The target is the mobilization protein of Cellulophaga baltica.

Target sequence: MKKTKKTVIQFRCGIYEKKLLKKRAQKAGLSLSEFCLRAALDIKVVEILNQEQVECYKTLMKFSNNFTAIGNMYRKHNPQLTEEVYALAKEIKEHLNNFKQ

Starting binder: MSENLKKVKALKEKAEKLLKKLKKQAKESGGDDEDTKILKKLIKNMKIAVKAAKKLKKLVEKENQ

Computed backbone of the complex, before any changes:
């Protein structure tokens, strides 16, 4: 869509829908109108993590890497538990990538 | 409930279940051999990860009020 002149799109929604949209826009670091426009145009919106969440994810990532190393040392003795350790480490890494991508 | 909250809850639950399995294995080993020492390291690491997952769950719940 070409945007050569400033125009307005208006729509109606419920009170709780407006509150939810405002919260989602705030988490994305966007104005309400910018968030709605990007969502309608199918543009990916990535949530911004607060500092406390970032520290939790850094801790999880650090120990995800440690799980891989320790799992390698334990693999011969209990392959089933080791595979569960690897699966958890992979899940942590994948979860983190959803916020960066 | 947001998709992120669902994922964090699942992560916390999986970590807690795995910790329980690791502790059970360590109790059944009962020795001080190399396998038990490696298992204790894994348990120590898992406890820290469970704490981080629990804190993350609380923070995400607060964001979804």
């Amino acid at each position: 869509m070409k945007k050569t002149k400033k125009t307005v799109i208006q729509f109606r929604c419920g009170i709780y829908e407006k509150k939810l949209l405002k919260k989602r826009a705030q988490k994305a670091g966007l104005s309400l109108s910018e968030f709605c426009l990007r969502a309608a145009l199918d543009i990916k919106v990535v949530e911004i993590l607060n500092q406390e969440q970032v520290e939790c994810y850094k801790t999880l990532m650090k120990f995800s890497n440690n799980f891989t190393a320790i799992g390698n040392m334990y693999r011969k003795h209990n392959p089933q538990l080791t595979e569960e350790v690897y699966a958890l480490a992979k899940e942590i890494k994948e979860h983190l990538n959803n916020f960066k991508q | 409930m947001s998709e992120n909250l669902k994922k964090v809850k699942a992560l916390k639950e999986k970590a807690e279940k795995l910790l329980k399995k690791l502790k059970k294995q360590a109790k059944e080993s009962g020795g001080d051999d190399e396998d038990t020492k490696i298992l204790k390291k894994l348990i120590k690491n898992m406890k820290i990860a469970v704490k981080a997952a629990k804190k993350l769950k609380k923070l995400v719940e607060k964001e979804n009020q």

Every structure and binding outcome here comes from prediction, not measurement.

The first trial makes M46W/L59Q, and what it does, basically, is sharply reduce predicted binding against the reference, which is the best design so far and initially the starting binder. In the binder's second helix, Met46 rests on target Phe67 and Leu88, and Leu59 on target Glu52 and Gln53. The variant cannot be placed reliably, so crowding by tryptophan is only a guess.

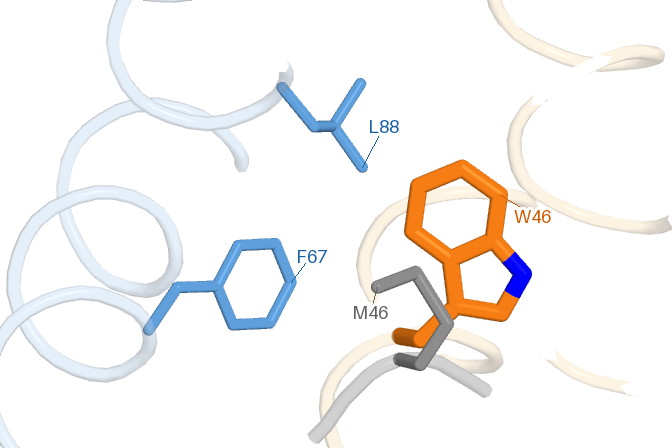
M46W, overlaid on the reference pose near target Phe67 and Leu88, with the old side chain gray, the new one orange and target residues blue. Dashes in these pictures mark polar contacts in a single prediction; the discussion ignores those that don't recur across predictions.

Swapping in L11W/K21H is predicted to leave a much weaker binder. In the first helix, Leu11 touches target Glu91 and Ile92, while Lys21 meets target Leu81 and forms a salt bridge with Glu84. The new pose is uncertain, but tryptophan may be too bulky here.

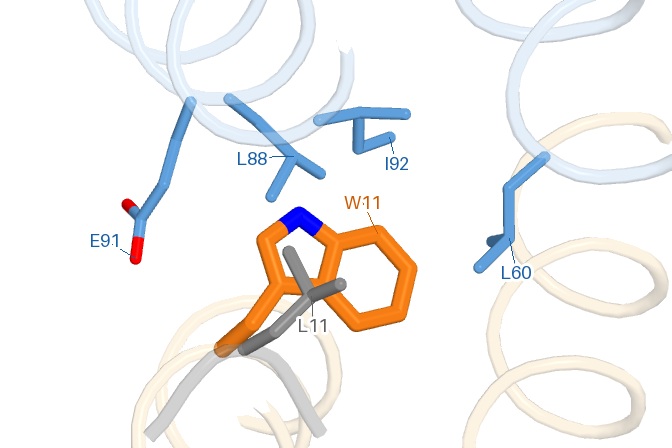
L11W, overlaid on the reference pose near target Leu60, Leu88, Glu91 and Ile92.

Taken as a pair, I38L/L42G appears to disfavor modelled binding. Binder Ile38 lies against target Met73 and Tyr74, and binder Leu42 against target Phe67, Ile70 and Val85. No dependable pose emerges, though glycine would presumably leave the latter hydrophobic patch uncovered and loosen the helix.

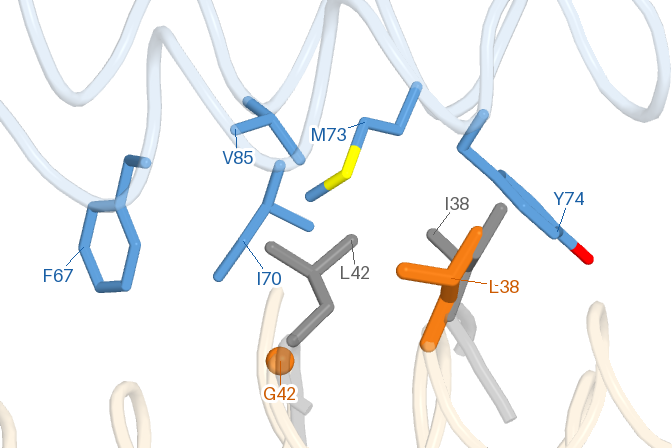
I38L/L42G with target Phe67, Ile70, Met73, Tyr74 and Val85.

What K17N/L39I does is lower predicted binding. Binder position 17 has no lasting target contact in either form, and position 39 keeps touching target Tyr74. The contacts do not explain the loss, although both new residues generally suit helices less well.

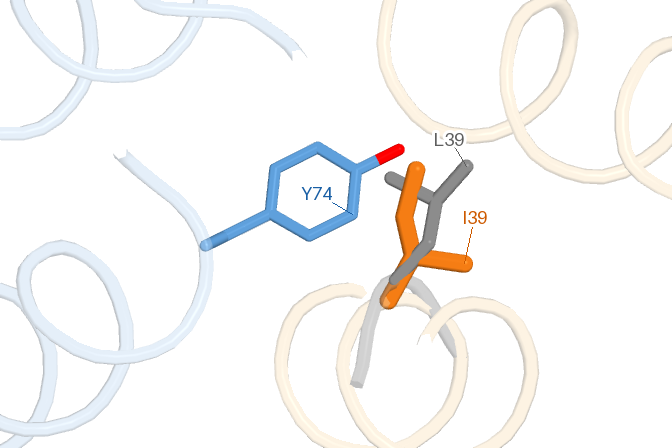
L39I beside target Tyr74.

Swapping in I48G/E63K gives a stronger predicted binder, which becomes the reference. Glycine nearly abandons target Phe63, but binder Ala49 now reaches that ring and binder Asn45 settles against target Asn66, perhaps because the helix can sit closer. Binder position 63 trades a hydrogen bond with target Asn50 for one with the backbone of the target's own Ile48. Either substitution could be responsible.

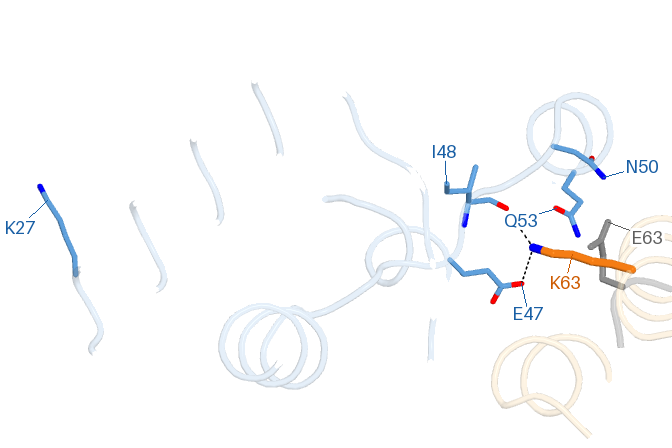
E63K near target Ile48, Asn50 and Gln53.

Taken together, L11I/N45E appears binding-neutral in the prediction and is not kept. Binder Ile11 retains leucine's contacts with target Glu91, Ile92 and His95. Binder Glu45, like asparagine, hydrogen-bonds to target Asn66 amid Phe63, Phe67 and Ile70, so both replacements seem to do the same job as before.

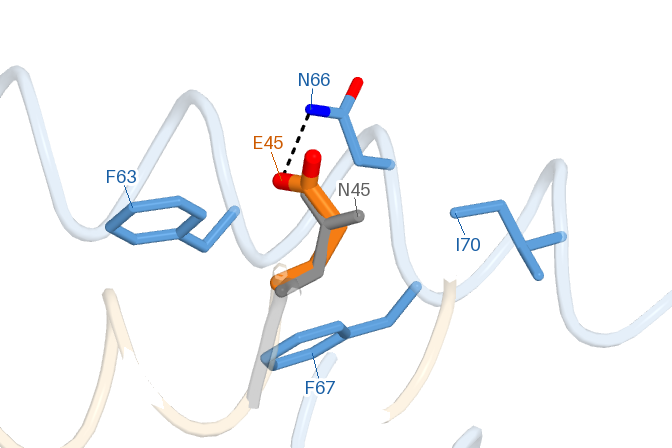
N45E among target Phe63, Asn66, Phe67 and Ile70.

The effect of K14M/L39V is to reduce computed binding. Binder Met14 gains contact with target Leu88 but gives up lysine's salt bridge to Glu91, while binder Val39 still meets target Tyr74. The lost charge pair may matter, as may having a beta-branched residue at 39 again.

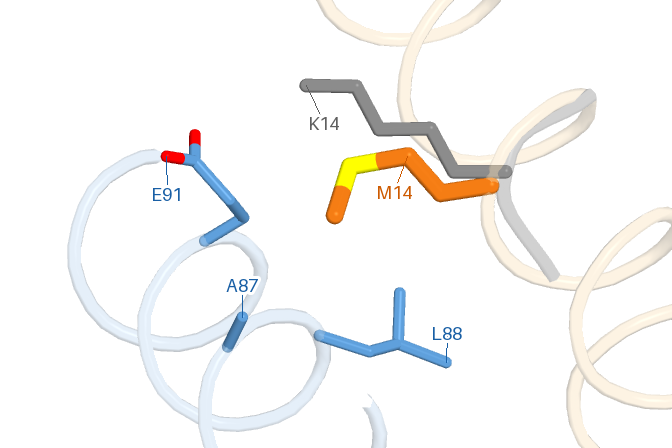
K14M near target Ala87, Leu88 and Glu91.

Bringing in N4E/A52T is predicted to strengthen the binder, and both substitutions join the reference. Binder position 4 leaves target His95 and Phe99, keeps its hydrogen bond to Tyr57 and adds one to Gln53. Binder Thr52 extends alanine's contacts with target Thr59 and Leu60 to include Cys56. Together these gains seem to outweigh binder Leu11 slipping away from target Glu91 and His95.

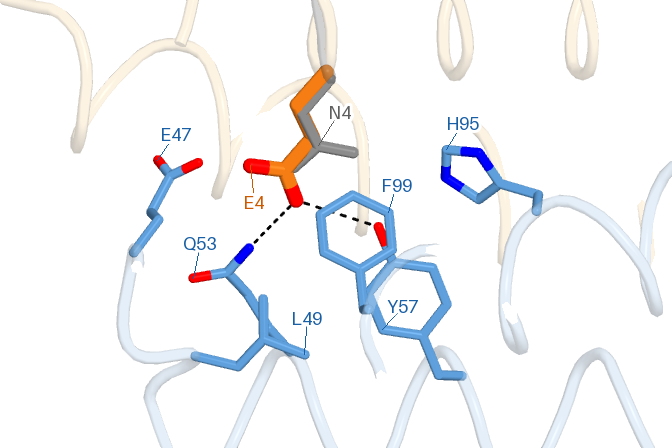
N4E with target Gln53, Tyr57, His95 and Phe99.

As a pair, V8N/K21N appears to disfavor predicted binding. Binder Val8 only grazes target Tyr57 and His95, and asparagine there hydrogen-bonds to His95. Binder Asn21, however, loses the salt bridge to target Glu84 and scarcely reaches Leu81, which may cost more than the new bond returns.

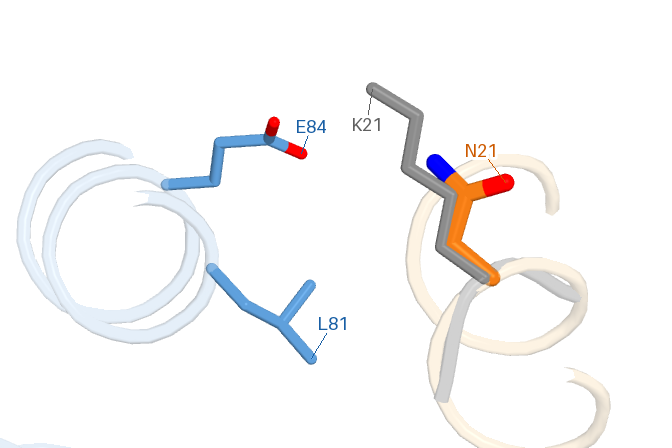
K21N beside target Leu81 and Glu84.

What A49M/T52K does is cut predicted binding severely. Binder Ala49 faces target Phe63 and Phe67, and binder Thr52 faces target Cys56, Thr59 and Leu60. The variant's placement is unreliable, but two long side chains, one charged, could plausibly overfill this largely nonpolar stretch.

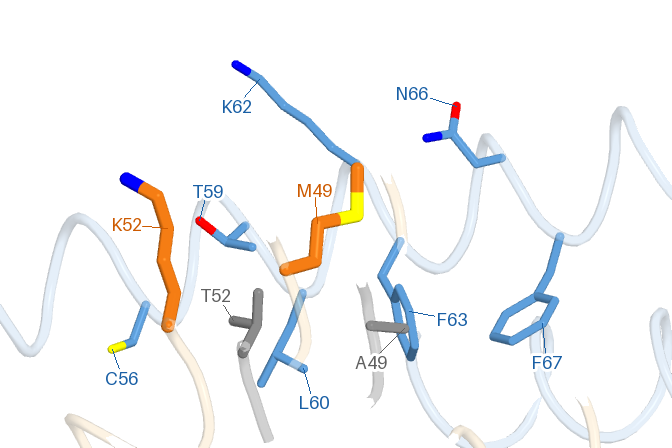
A49M/T52K with target Cys56, Thr59, Leu60, Phe63 and Phe67.

Swapping in E4F/I38L leaves a weaker binder in the model. Binder Phe4 lies against target Glu47, Leu49, Tyr57 and Phe99 but cannot make glutamate's hydrogen bonds to Gln53 and Tyr57. Binder Leu38 keeps target Met73 and Tyr74. The lost bonds are a plausible cause, although I38L also appears in an earlier losing trial.

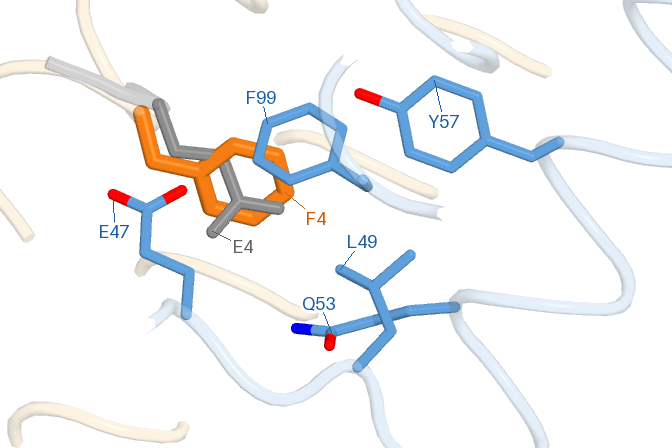
E4F among target Glu47, Leu49, Gln53, Tyr57 and Phe99.

Taken jointly, K7Q/A49L looks neutral for predicted binding, so the reference stands. Binder Gln7 adds a hydrogen bond to target His95 and contact with Phe99, and binder Leu49 reaches beyond target Phe63 and Phe67 to Leu88 and Ile92. Losses elsewhere may offset this: binder Glu4 gives up its bond to target Gln53, and binder Asn45 its packing against target Asn66.

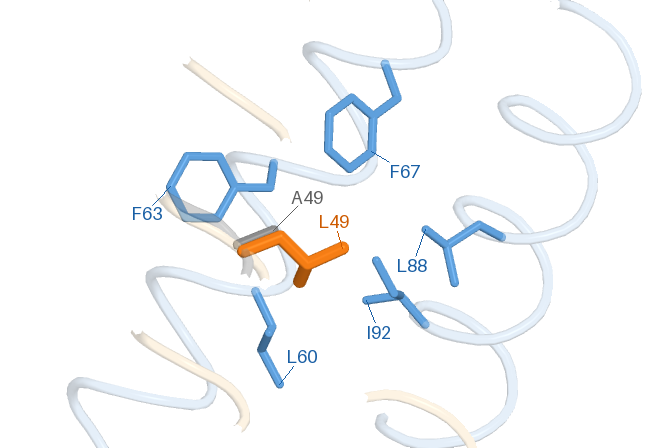
A49L among target Phe63, Phe67, Leu88 and Ile92.

What K21L/L59I does is boost predicted binding, making this the new reference. Binder Leu21 stays on target Leu81 without the Glu84 salt bridge, suggesting that nonpolar contact can suffice there. Binder Ile59 adds target Leu49 to Glu52 and Gln53. Elsewhere in the binder, Leu11 regains target Glu91 and His95, Lys7 exchanges packing on His95 for a backbone hydrogen bond, and Glu4 loses its bond to target Tyr57. Neither substitution can be credited alone.

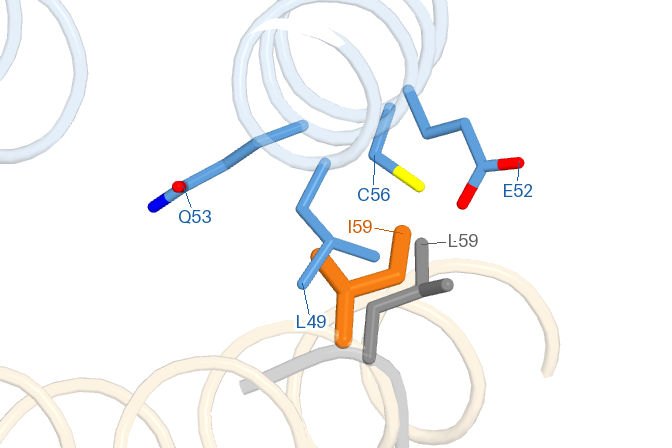
L59I near target Leu49, Glu52, Gln53 and Cys56.

Introducing N45V/A49W is predicted to leave the binder far weaker. Binder Val45 picks up target Ile70 but forfeits the hydrogen bond to Asn66, while binder Trp49 adds target Leu60 and Ile92. Farther off, binder Leu21 and Lys62 lose target Leu81 and Leu49 respectively, hinting that the large ring shifts the whole binder.

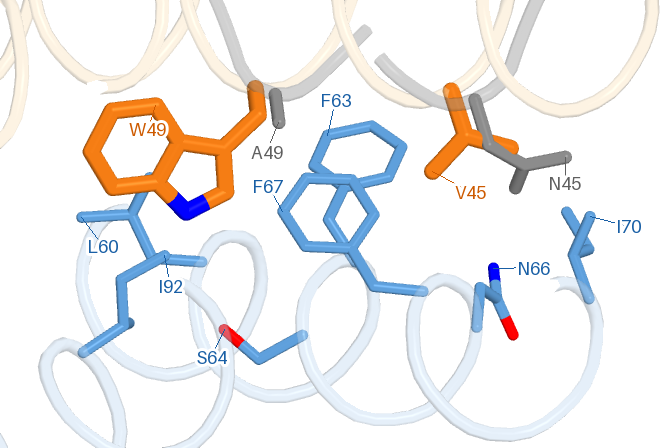
N45V/A49W with target Leu60, Phe63, Asn66, Phe67, Ile70 and Ile92.

In combination, L11Y/L22I appears to disfavor modelled binding strongly. Binder Tyr11 keeps target Ile92 but trades Glu91 and His95 for Leu60. Binder Ile22 still touches target Leu81, though binder Gln25 no longer does, and binder Lys62 parts from target Leu49. As with tryptophan earlier, an aromatic ring at 11 may fit poorly.

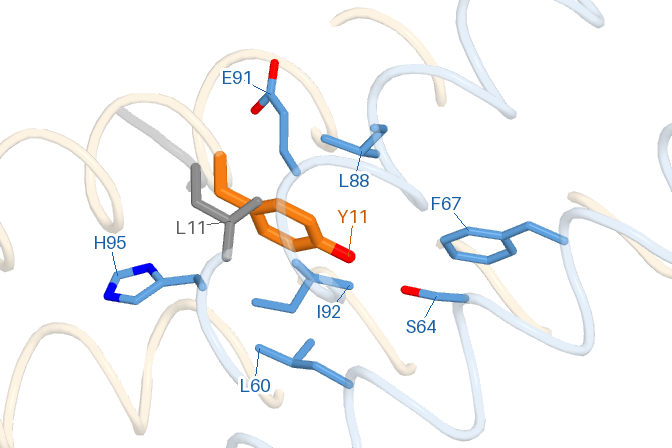
L11Y among target Leu60, Glu91, Ile92 and His95.

K7R/K62L basically leaves predicted binding as it was, and is not carried forward. Binder Arg7 preserves the backbone hydrogen bond with target His95, and binder Leu62 touches target Leu49 as lysine does, so the charge at 62 seems dispensable.

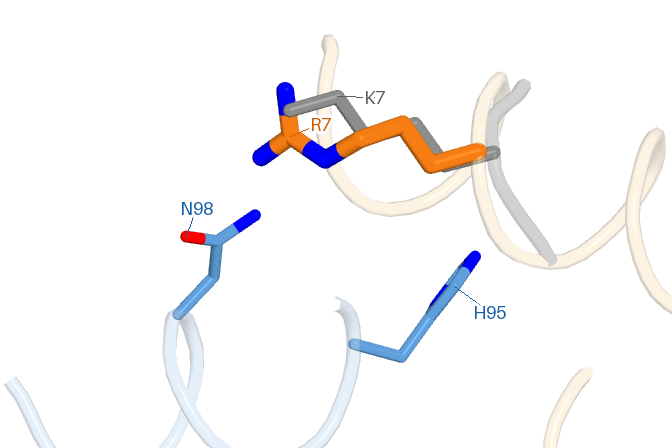
K7R near target His95 and Asn98.

The best design overall carries N4E/K21L/I48G/A52T/L59I/E63K. Its interface is modelled with confidence, and it is predicted to bind far better than the start.

Final binder: MSEELKKVKALKEKAEKLLKLLKKQAKESGGDDEDTKILKKLIKNMKGAVKTAKKLKKIVEKKNQ

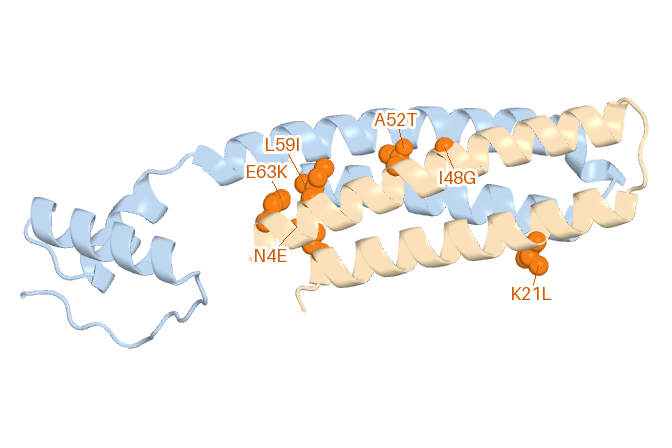
The final complex, with the target pale blue, the binder pale orange and side chains that differ from the start as orange spheres.

The predictions favor a binder that covers the target's helical face with medium-sized nonpolar side chains. Binder Leu42, Met46 and Ala49 gather around target Phe67, while binder Leu11, Leu18, Leu21 and Leu22 follow the target from Ile92 to Leu81. Position 11 accepts leucine or isoleucine, and 49 alanine or leucine. Glycine at 48, threonine at 52, isoleucine at 59 and leucine at 21 are favored, though each arrives with a partner substitution.

Around that core, the predictions favor polar partners: binder Glu4 for target Gln53, Lys14 for target Glu91, Asn45 or glutamate for target Asn66, and Lys63, which finishes hydrogen-bonded to target Asn50 and Gln53. With the same caution about pairs, they argue against aromatic rings at binder positions 4, 11, 46 and 49, beta-branching at 39, glycine at 42 and lysine at 52.